Scientist: The target is a Streptomyces peptidoglycan binding-like domain-containing protein, with this sequence: MNPCDDYAAVETAAGTVWLPVCSGTDTTCELRWEHQGPEHKSPAALALQVSLNQCYNQGLTEDGYFGPVTEAALKRVQAQIGAFVDGVYGPFTRDAMLHAGTWGDERIRYNGPGGT

The starting antibody Fv is: VH: EVQLQESGPSLVKPSQTLSLTCSVTGDSYIDTLDSWIRKFPGNKLEYMGYIDFDGDTYYHPSLKSRISITRDTSKNQYYLQLNSVTTEDTATYYCARNTPQYWGQGTSVTVSS VL: DIVLTQSPATLSVTPGDSVSLSCRASQSVSVFLHWYQQKSHESPRLLIKYLTFSLSGIPSRFSGSGSGTDFTLSINSVETEDFGMYFCQQLGDDPYTFGGGTKLEIK

The two are predicted to dock like this:
Amino acid sequence: MNPCDDYAAVETAAGTVWLPVCSGTDTTCELRWEHQGPEHKSPAALALQVSLNQCYNQGLTEDGYFGPVTEAALKRVQAQIGAFVDGVYGPFTRDAMLHAGTWGDERIRYNGPGGT
Amino acid sequence: EVQLQESGPSLVKPSQTLSLTCSVTGDSYIDTLDSWIRKFPGNKLEYMGYIDFDGDTYYHPSLKSRISITRDTSKNQYYLQLNSVTTEDTATYYCARNTPQYWGQGTSVTVSS
Amino acid sequence: DIVLTQSPATLSVTPGDSVSLSCRASQSVSVFLHWYQQKSHESPRLLIKYLTFSLSGIPSRFSGSGSGTDFTLSINSVETEDFGMYFCQQLGDDPYTFGGGTKLEIK
């Protein structure tokens, strides 16, 4: 599975949400700390951190680095939402969690490319 | 609600050390980035540096030889020390947290003999 | 250092007008750009973080857009409370830098 390397605005029935993507707009991608490039901020990791903070109060510095603190926060959220607790953001965790909407305090579930 | 407040002298003589304190209340963040930013006369803003939750610091290269940012987590305070000040250090100094999303009210510091 | 050039320096408008404020970076900062509002005798207020993320409590008439080096803050239907200074800030590379600001004032 390709690493997420950016984020995009994605329309859902509940509103527009910011999601990690690869290849411009593909939401089928993954984030793990092994994908962190040397000394580069990742827009995809940033979008995940914003969602973890806004939707799950994880208290992260939104620095665009997917490191041990972000991984630990993701594991806590995965446990909370009933996802597989592996510290890896992928399509299963993507669909199980709420994401930051493009407006205000919105918290929006995506439900995958074909979801509603 | 997170609140930040700067405290310290409003007047410092050239060659002296400027020392400021930021006091934080109402914060429940576990992973914070605590910054100092200043605004010069003429509306120019400068990001001076930060200290993170691990105690690691970053300083603007032009200030690195004379700046120190430290913290006391038991008091929820962090500090700016700027050595060997000149009139060019006259500015409003802000403490700020994270992004920075949360800002103090700012404290005006004049460097003058 | 990455230089952020904001234009125009001053923008005079009537309440109800829609406006665009420009911020141009001397090299790419990816999405690591913030927009702040600062009114007289107040601290900066974060409006938009990371190019496009609106903060809680920020009116929906504010939006951010752009890519890499060219960034825009849009205000649909300016209200009297919106007058003041607007700054962009980059966090894509060290040192972090601010633009020179745009003053939004009543015509």

Where do they meet?

Colleague: The target presents strand residues Tyr7 and Trp18, helix residues including Pro43, Leu46, Val50 and Val69, and loops carrying Lys41, Gln58 to Gly64, and Ala100 to Asp105. All structures and outcomes here are computed, not measured, with each effect coming from a comparison of predicted interfaces. Numbering is sequential along each chain, and residues given without a chain are the target's.

Scientist: In what direction, if any, would heavy-chain D31G move binding?

Colleague: Downward, by prediction. Heavy-chain Asp31, in CDR-H1, hydrogen bonds with Thr61 and the Gly59 backbone, and lies against Leu60. Glycine removes the side-chain bonds and may loosen the loop. The variant has no reliable pose, so that reason is an inference.

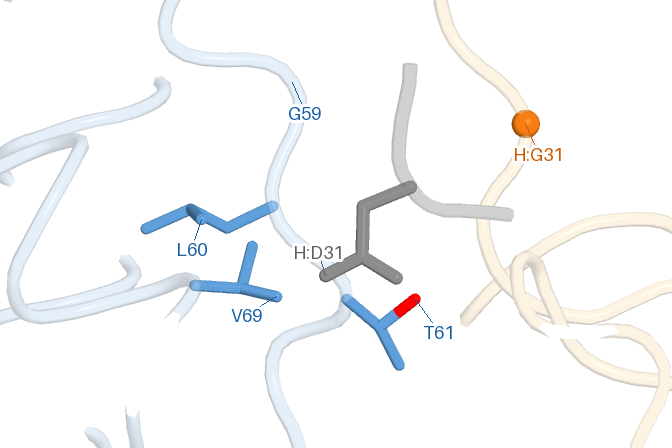
Heavy-chain D31G overlaid on the earlier pose near Gly59, Leu60 and Thr61, with the old side chain gray, the new residue orange and target residues blue. These views use one predicted model apiece and draw its polar contacts as dashes; some don't hold up in repeat predictions, and the text doesn't count them.

Scientist: Is the interaction likely to be reinforced by heavy-chain D31Y + light-chain V31M?

Colleague: No, it is predicted to be undermined, and the placement becomes uncertain. Tyrosine puts a bulky ring where a short carboxylate meets Thr61. Methionine lengthens light-chain Val31, which rests on Tyr7 and Pro43 from CDR-L1. Either swap could be responsible.

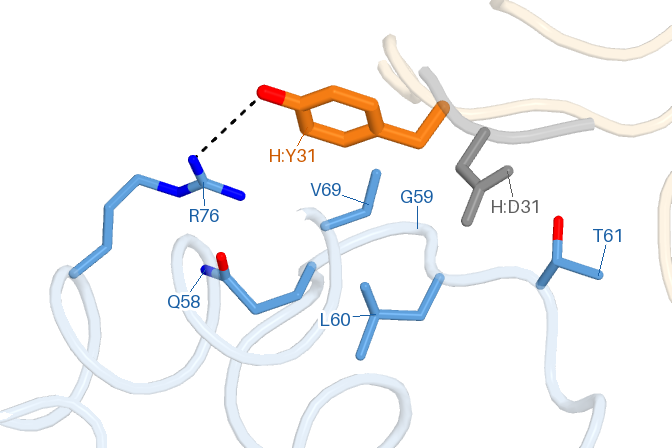
Heavy-chain D31Y near Gly59, Leu60, Thr61 and Val69.

Scientist: Should I expect light-chain V31L to leave binding intact, or change it?

Colleague: Expect a change for the worse. Leucine is also hydrophobic, but reaches farther and branches later than valine. The model cannot place this variant with confidence, though the space beside Tyr7 and Pro43 may favor a compact side chain.

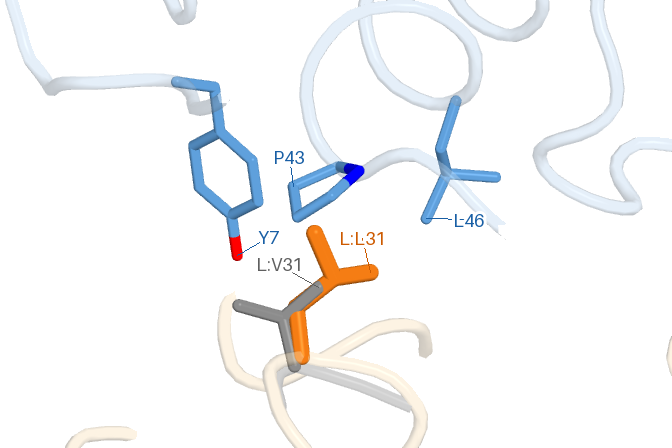
Light-chain V31L near Tyr7, Pro43 and Leu46.

Scientist: Is light-chain F53Q a gain or a loss?

Colleague: A predicted loss. Light-chain Phe53, in CDR-L2, nestles against Tyr7, Trp18, Ala47 and Val50. A flexible, polar glutamine probably covers that hydrophobic patch poorly, and no dependable pose emerges.

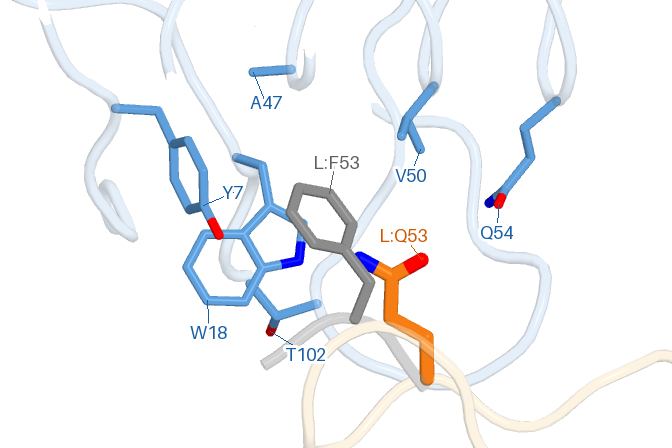
Light-chain F53Q near Tyr7, Trp18, Ala47 and Val50.

Scientist: Which way would heavy-chain L33F + light-chain L55M move binding?

Colleague: Upward in the prediction, so this pair becomes the running best. Heavy-chain Phe33, in CDR-H1, leans on Thr61 as leucine does, and light-chain position 55, in CDR-L2, only grazes Gly104 with either residue. The contact changes lie elsewhere. Light-chain Ser54 gains backbone hydrogen bonds with Thr102 and Gly104 and contact with Trp103, while heavy-chain Asp31 loses its Gly59 bond and Leu60 contact. A shift in seating may explain the gain, but neither swap can be credited alone.

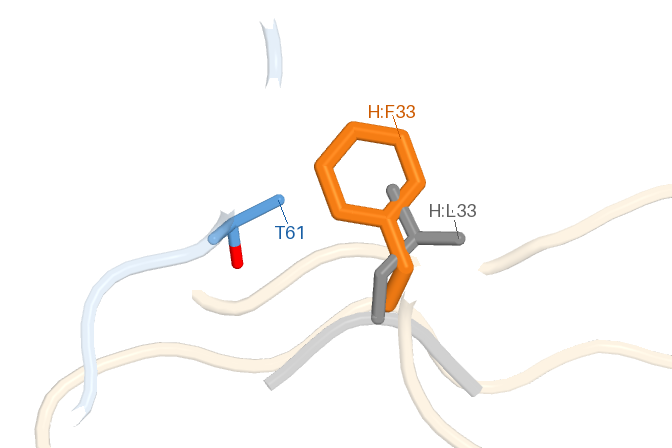
Heavy-chain L33F beside Thr61.

Scientist: Would light-chain L51M + F53M reinforce that interaction?

Colleague: No, it is predicted to be severely undermined, leaving no trustworthy pose. Light-chain Leu51, in CDR-L2, only brushes Tyr7, whereas light-chain Phe53 now contacts Tyr7, Trp18 and Val50. Losing the ring is a plausible cause, although this pair cannot separate the two effects.

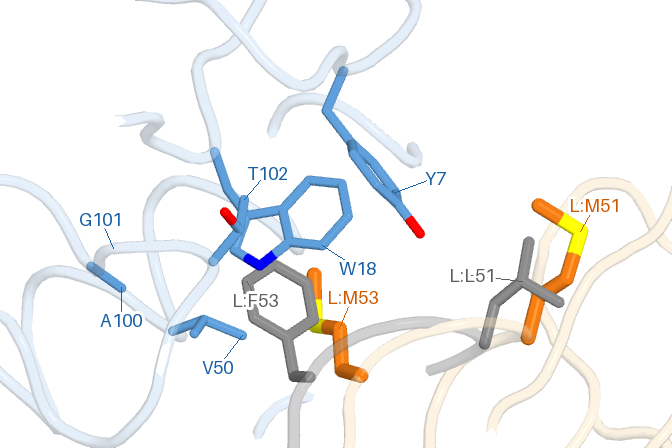
Light-chain L51M + F53M near Tyr7, Trp18 and Val50.

Scientist: Does light-chain F32W leave binding intact?

Colleague: It changes predicted binding for the worse. Light-chain Phe32, in CDR-L1, sits against Lys41 and Leu46. Tryptophan keeps both and adds Asp63 and Gly64, but light-chain Ser54 loses its hold on Thr102, Trp103 and Gly104. The larger ring may shift the antibody, buying local contact at a cost elsewhere.

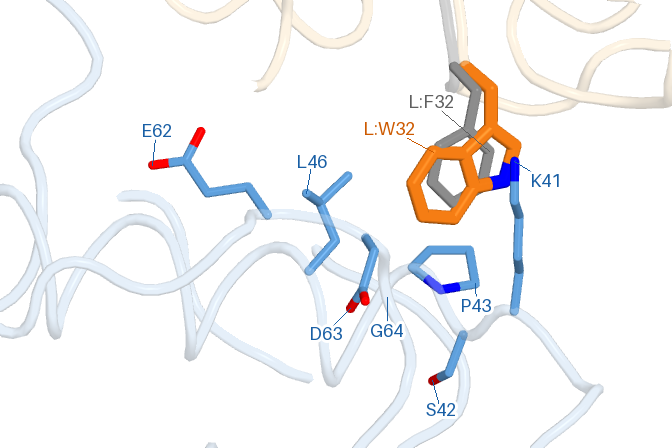
Light-chain F32W near Lys41, Leu46, Asp63 and Gly64.

Scientist: Would you call light-chain T52S + F53L a gain or a loss?

Colleague: A large predicted loss, with the pose unresolved. Serine removes a methyl group from light-chain Thr52, which touches Trp18 from CDR-L2, and leucine replaces the ring next door. Both reduce the hydrophobic surface offered to Trp18, but their shares are unclear.

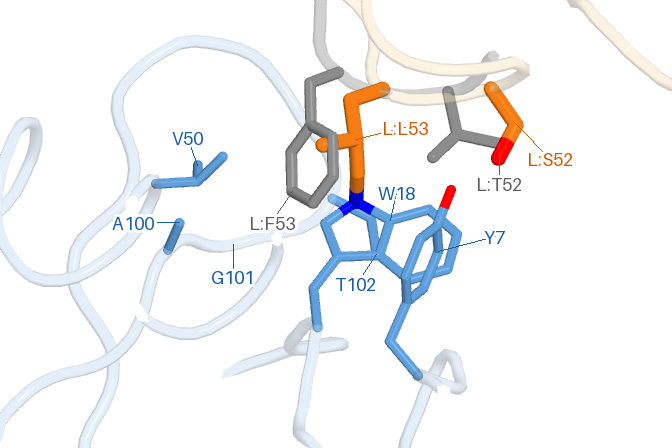
Light-chain T52S + F53L near Tyr7, Trp18 and Val50.

Scientist: Where does light-chain F53L alone move binding?

Colleague: Sharply downward in the model, again without a credible pose. This swap therefore suffices for a large loss without the serine. Leucine is hydrophobic, so Tyr7, Trp18 and Val50 seem to need something more, probably a broad, flat ring.

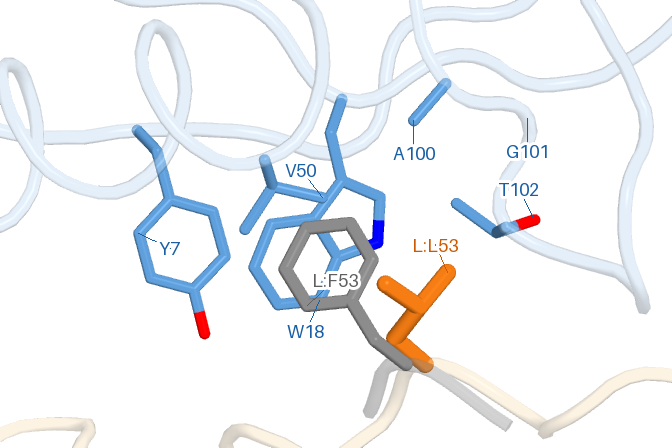
Light-chain F53L near Tyr7, Trp18 and Val50.

Scientist: Is light-chain L91I likely to strengthen the interaction?

Colleague: No, it is expected to weaken it greatly. Light-chain Leu91, in CDR-L3, hydrogen bonds to Lys41 through its backbone, which isoleucine could also do, so the contacts don't explain the result. Branching nearer the backbone might disturb the loop, but the pose is too uncertain to tell.

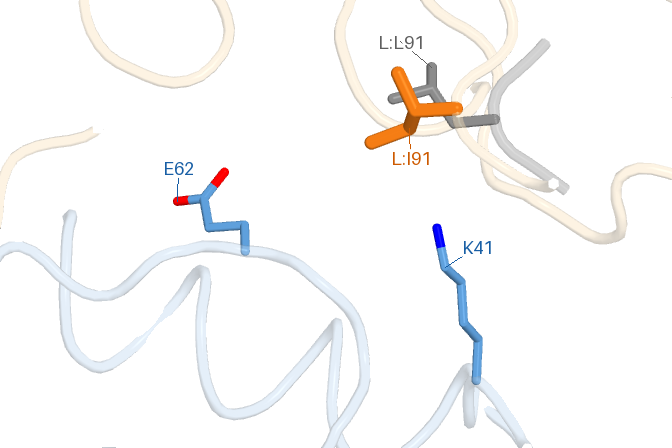
Light-chain L91I near Lys41 and Glu62.

Scientist: Should I expect light-chain F32L to preserve binding or change it?

Colleague: Expect it to become much worse. Leucine offers Lys41 and Leu46 less surface than the ring does, and no convincing placement is found. With tryptophan also losing, phenylalanine appears to be about the size this spot accommodates.

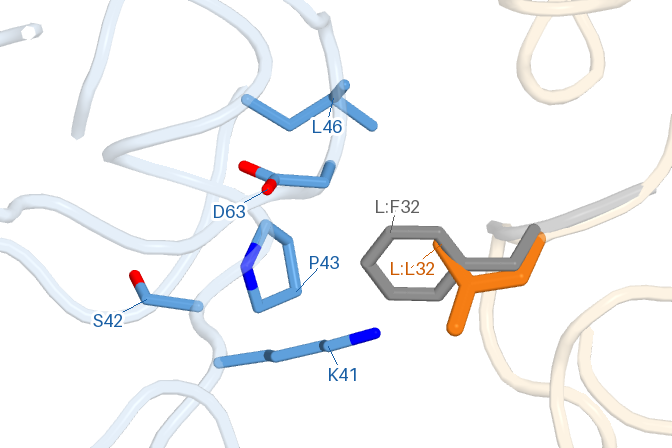
Light-chain F32L near Lys41, Pro43 and Leu46.

Scientist: Does light-chain G92Q come out as a gain or a loss?

Colleague: A heavy loss, as predicted. Light-chain Gly92, in CDR-L3, makes only glancing contact with Lys41. Glutamine might crowd that spot or disfavor a backbone shape that glycine allows, but there is no reliable structure to settle it.

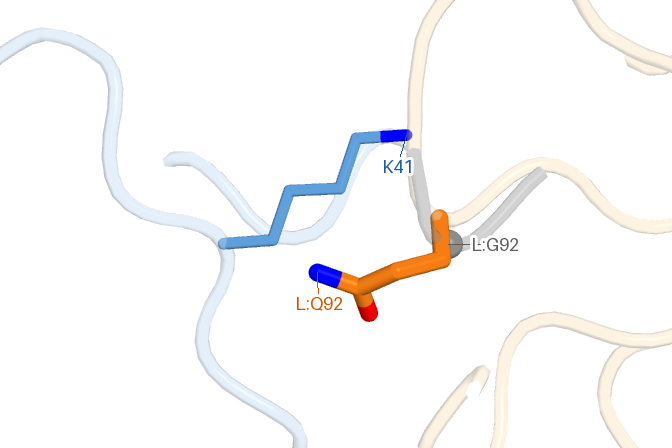
Light-chain G92Q beside Lys41.

Scientist: In what direction would light-chain S54R take binding?

Colleague: Steeply downward, the model suggests, and the pose becomes doubtful. Light-chain Ser54, in CDR-L2, pairs its backbone with Thr102 and Gly104 and touches Trp103. Arginine's flexible, positively charged side chain may be hard to accommodate against that loop.

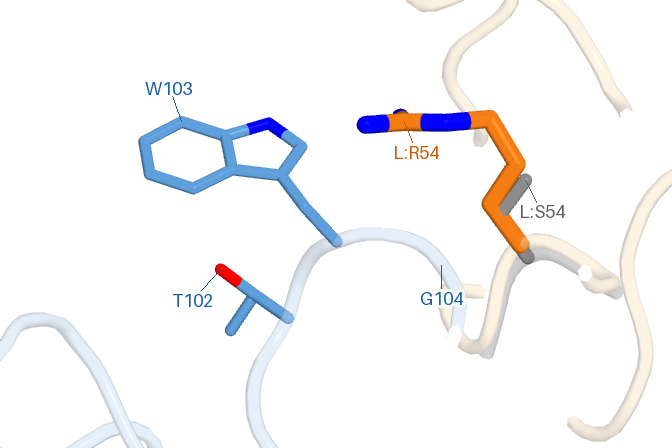
Light-chain S54R near Thr102, Trp103 and Gly104.

Scientist: Is the interaction likely to be reinforced by light-chain Y50F?

Colleague: Yes, it is predicted to be, and the swap joins the running best. Light-chain Tyr50, in CDR-L2, contacts Leu46 and Glu62 and bonds to Tyr7 through its backbone. Phenylalanine keeps all that but gives up the hydroxyl's bond to the Glu62 backbone. Heavy-chain Asp31 gains contact with Leu60 and Thr61, and light-chain Phe53 with Ala47, while light-chain Ser54 loses its grip on Thr102 to Gly104. Perhaps the ring settles better without a hydroxyl to satisfy, though these mixed changes offer no clear explanation.

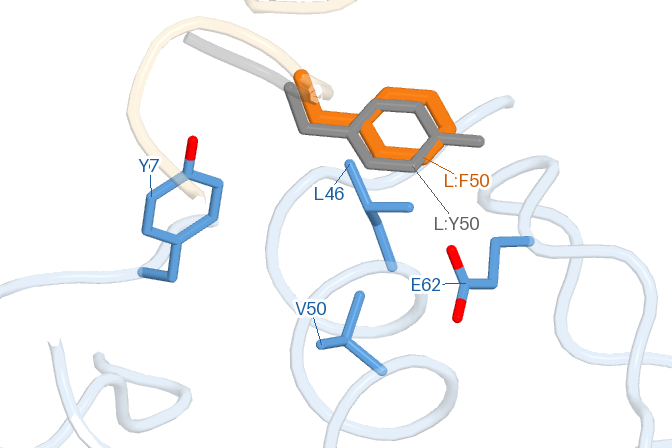
Light-chain Y50F near Tyr7, Leu46, Val50 and Glu62.

Scientist: On that background, would light-chain F53M leave binding intact?

Colleague: It changes it for the worse, by prediction. Methionine still reaches Tyr7, Trp18 and Val50, but drops Ala47. Light-chain Thr52 also loses its hydrogen bond to Tyr7, heavy-chain Asp31 loses one to Thr61, and light-chain Phe32 leaves Leu46. The ring may thus help seat the wider interface.

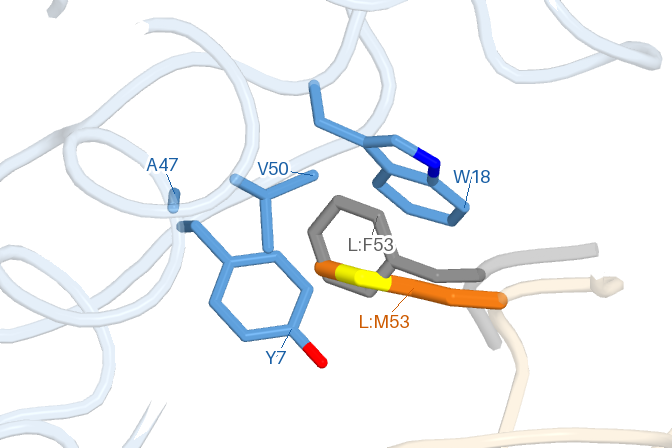
Light-chain F53M near Tyr7, Trp18, Ala47 and Val50.

Scientist: Is light-chain S54Y a gain or a loss?

Colleague: A predicted gain, making it the running best. In this background light-chain Ser54 only skims Thr102 and Gly104. Tyrosine restores backbone hydrogen bonds with both and lies against Thr102 and Trp103. Light-chain Phe50 gains Val50, light-chain Thr52 adds packing on Tyr7, and light-chain Phe53 trades Ala47 for Ala100. A neutral, rigid ring may steady the loop pairing in a way arginine does not, although the two swaps have different backgrounds.

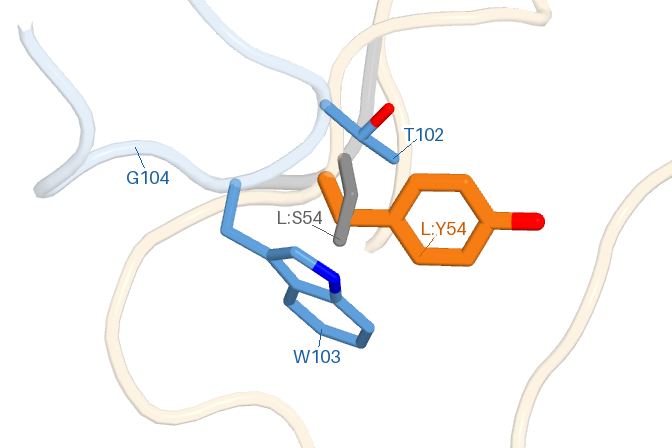
Light-chain S54Y near Thr102, Trp103 and Gly104.

Scientist: Which design is best overall?

Colleague: The one carrying heavy-chain L33F and light-chain Y50F + S54Y + L55M. Its modelled interface is confident, and its predicted binding is far better than the starting design's. Its sequence is: VH: EVQLQESGPSLVKPSQTLSLTCSVTGDSYIDTFDSWIRKFPGNKLEYMGYIDFDGDTYYHPSLKSRISITRDTSKNQYYLQLNSVTTEDTATYYCARNTPQYWGQGTSVTVSS VL: DIVLTQSPATLSVTPGDSVSLSCRASQSVSVFLHWYQQKSHESPRLLIKFLTFYMSGIPSRFSGSGSGTDFTLSINSVETEDFGMYFCQQLGDDPYTFGGGTKLEIK

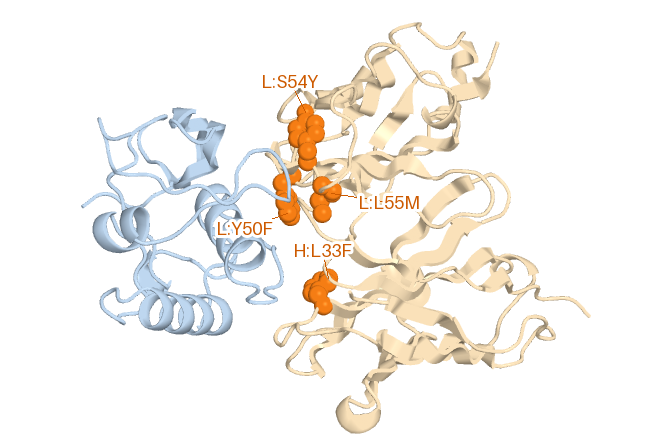
The final complex, with the target pale blue, the binder pale orange and side chains that differ from the start as orange spheres.

Scientist: What does this target want from a binder?

Colleague: The predictions favor an aromatic CDR-L2, with light-chain Phe50 against Leu46, Val50 and Glu62, light-chain Phe53 on Tyr7, Trp18 and Val50, and light-chain Tyr54 along Thr102 to Gly104. Around that core, they favor compact light-chain Val31 by Tyr7 and Pro43, light-chain Phe32 by Lys41 and Leu46, and short, polar heavy-chain Asp31 at the Gly59 to Thr61 loop. The best design also keeps a salt bridge from light-chain Lys49 to Glu62, though no variant tests it.

They argue against replacing the ring at light-chain 53, enlarging or shrinking the one at light-chain 32, or putting arginine at light-chain 54. They also favor leaving light-chain Leu91 and Gly92 alone beside Lys41, where even sparse contacts go with large predicted losses on substitution.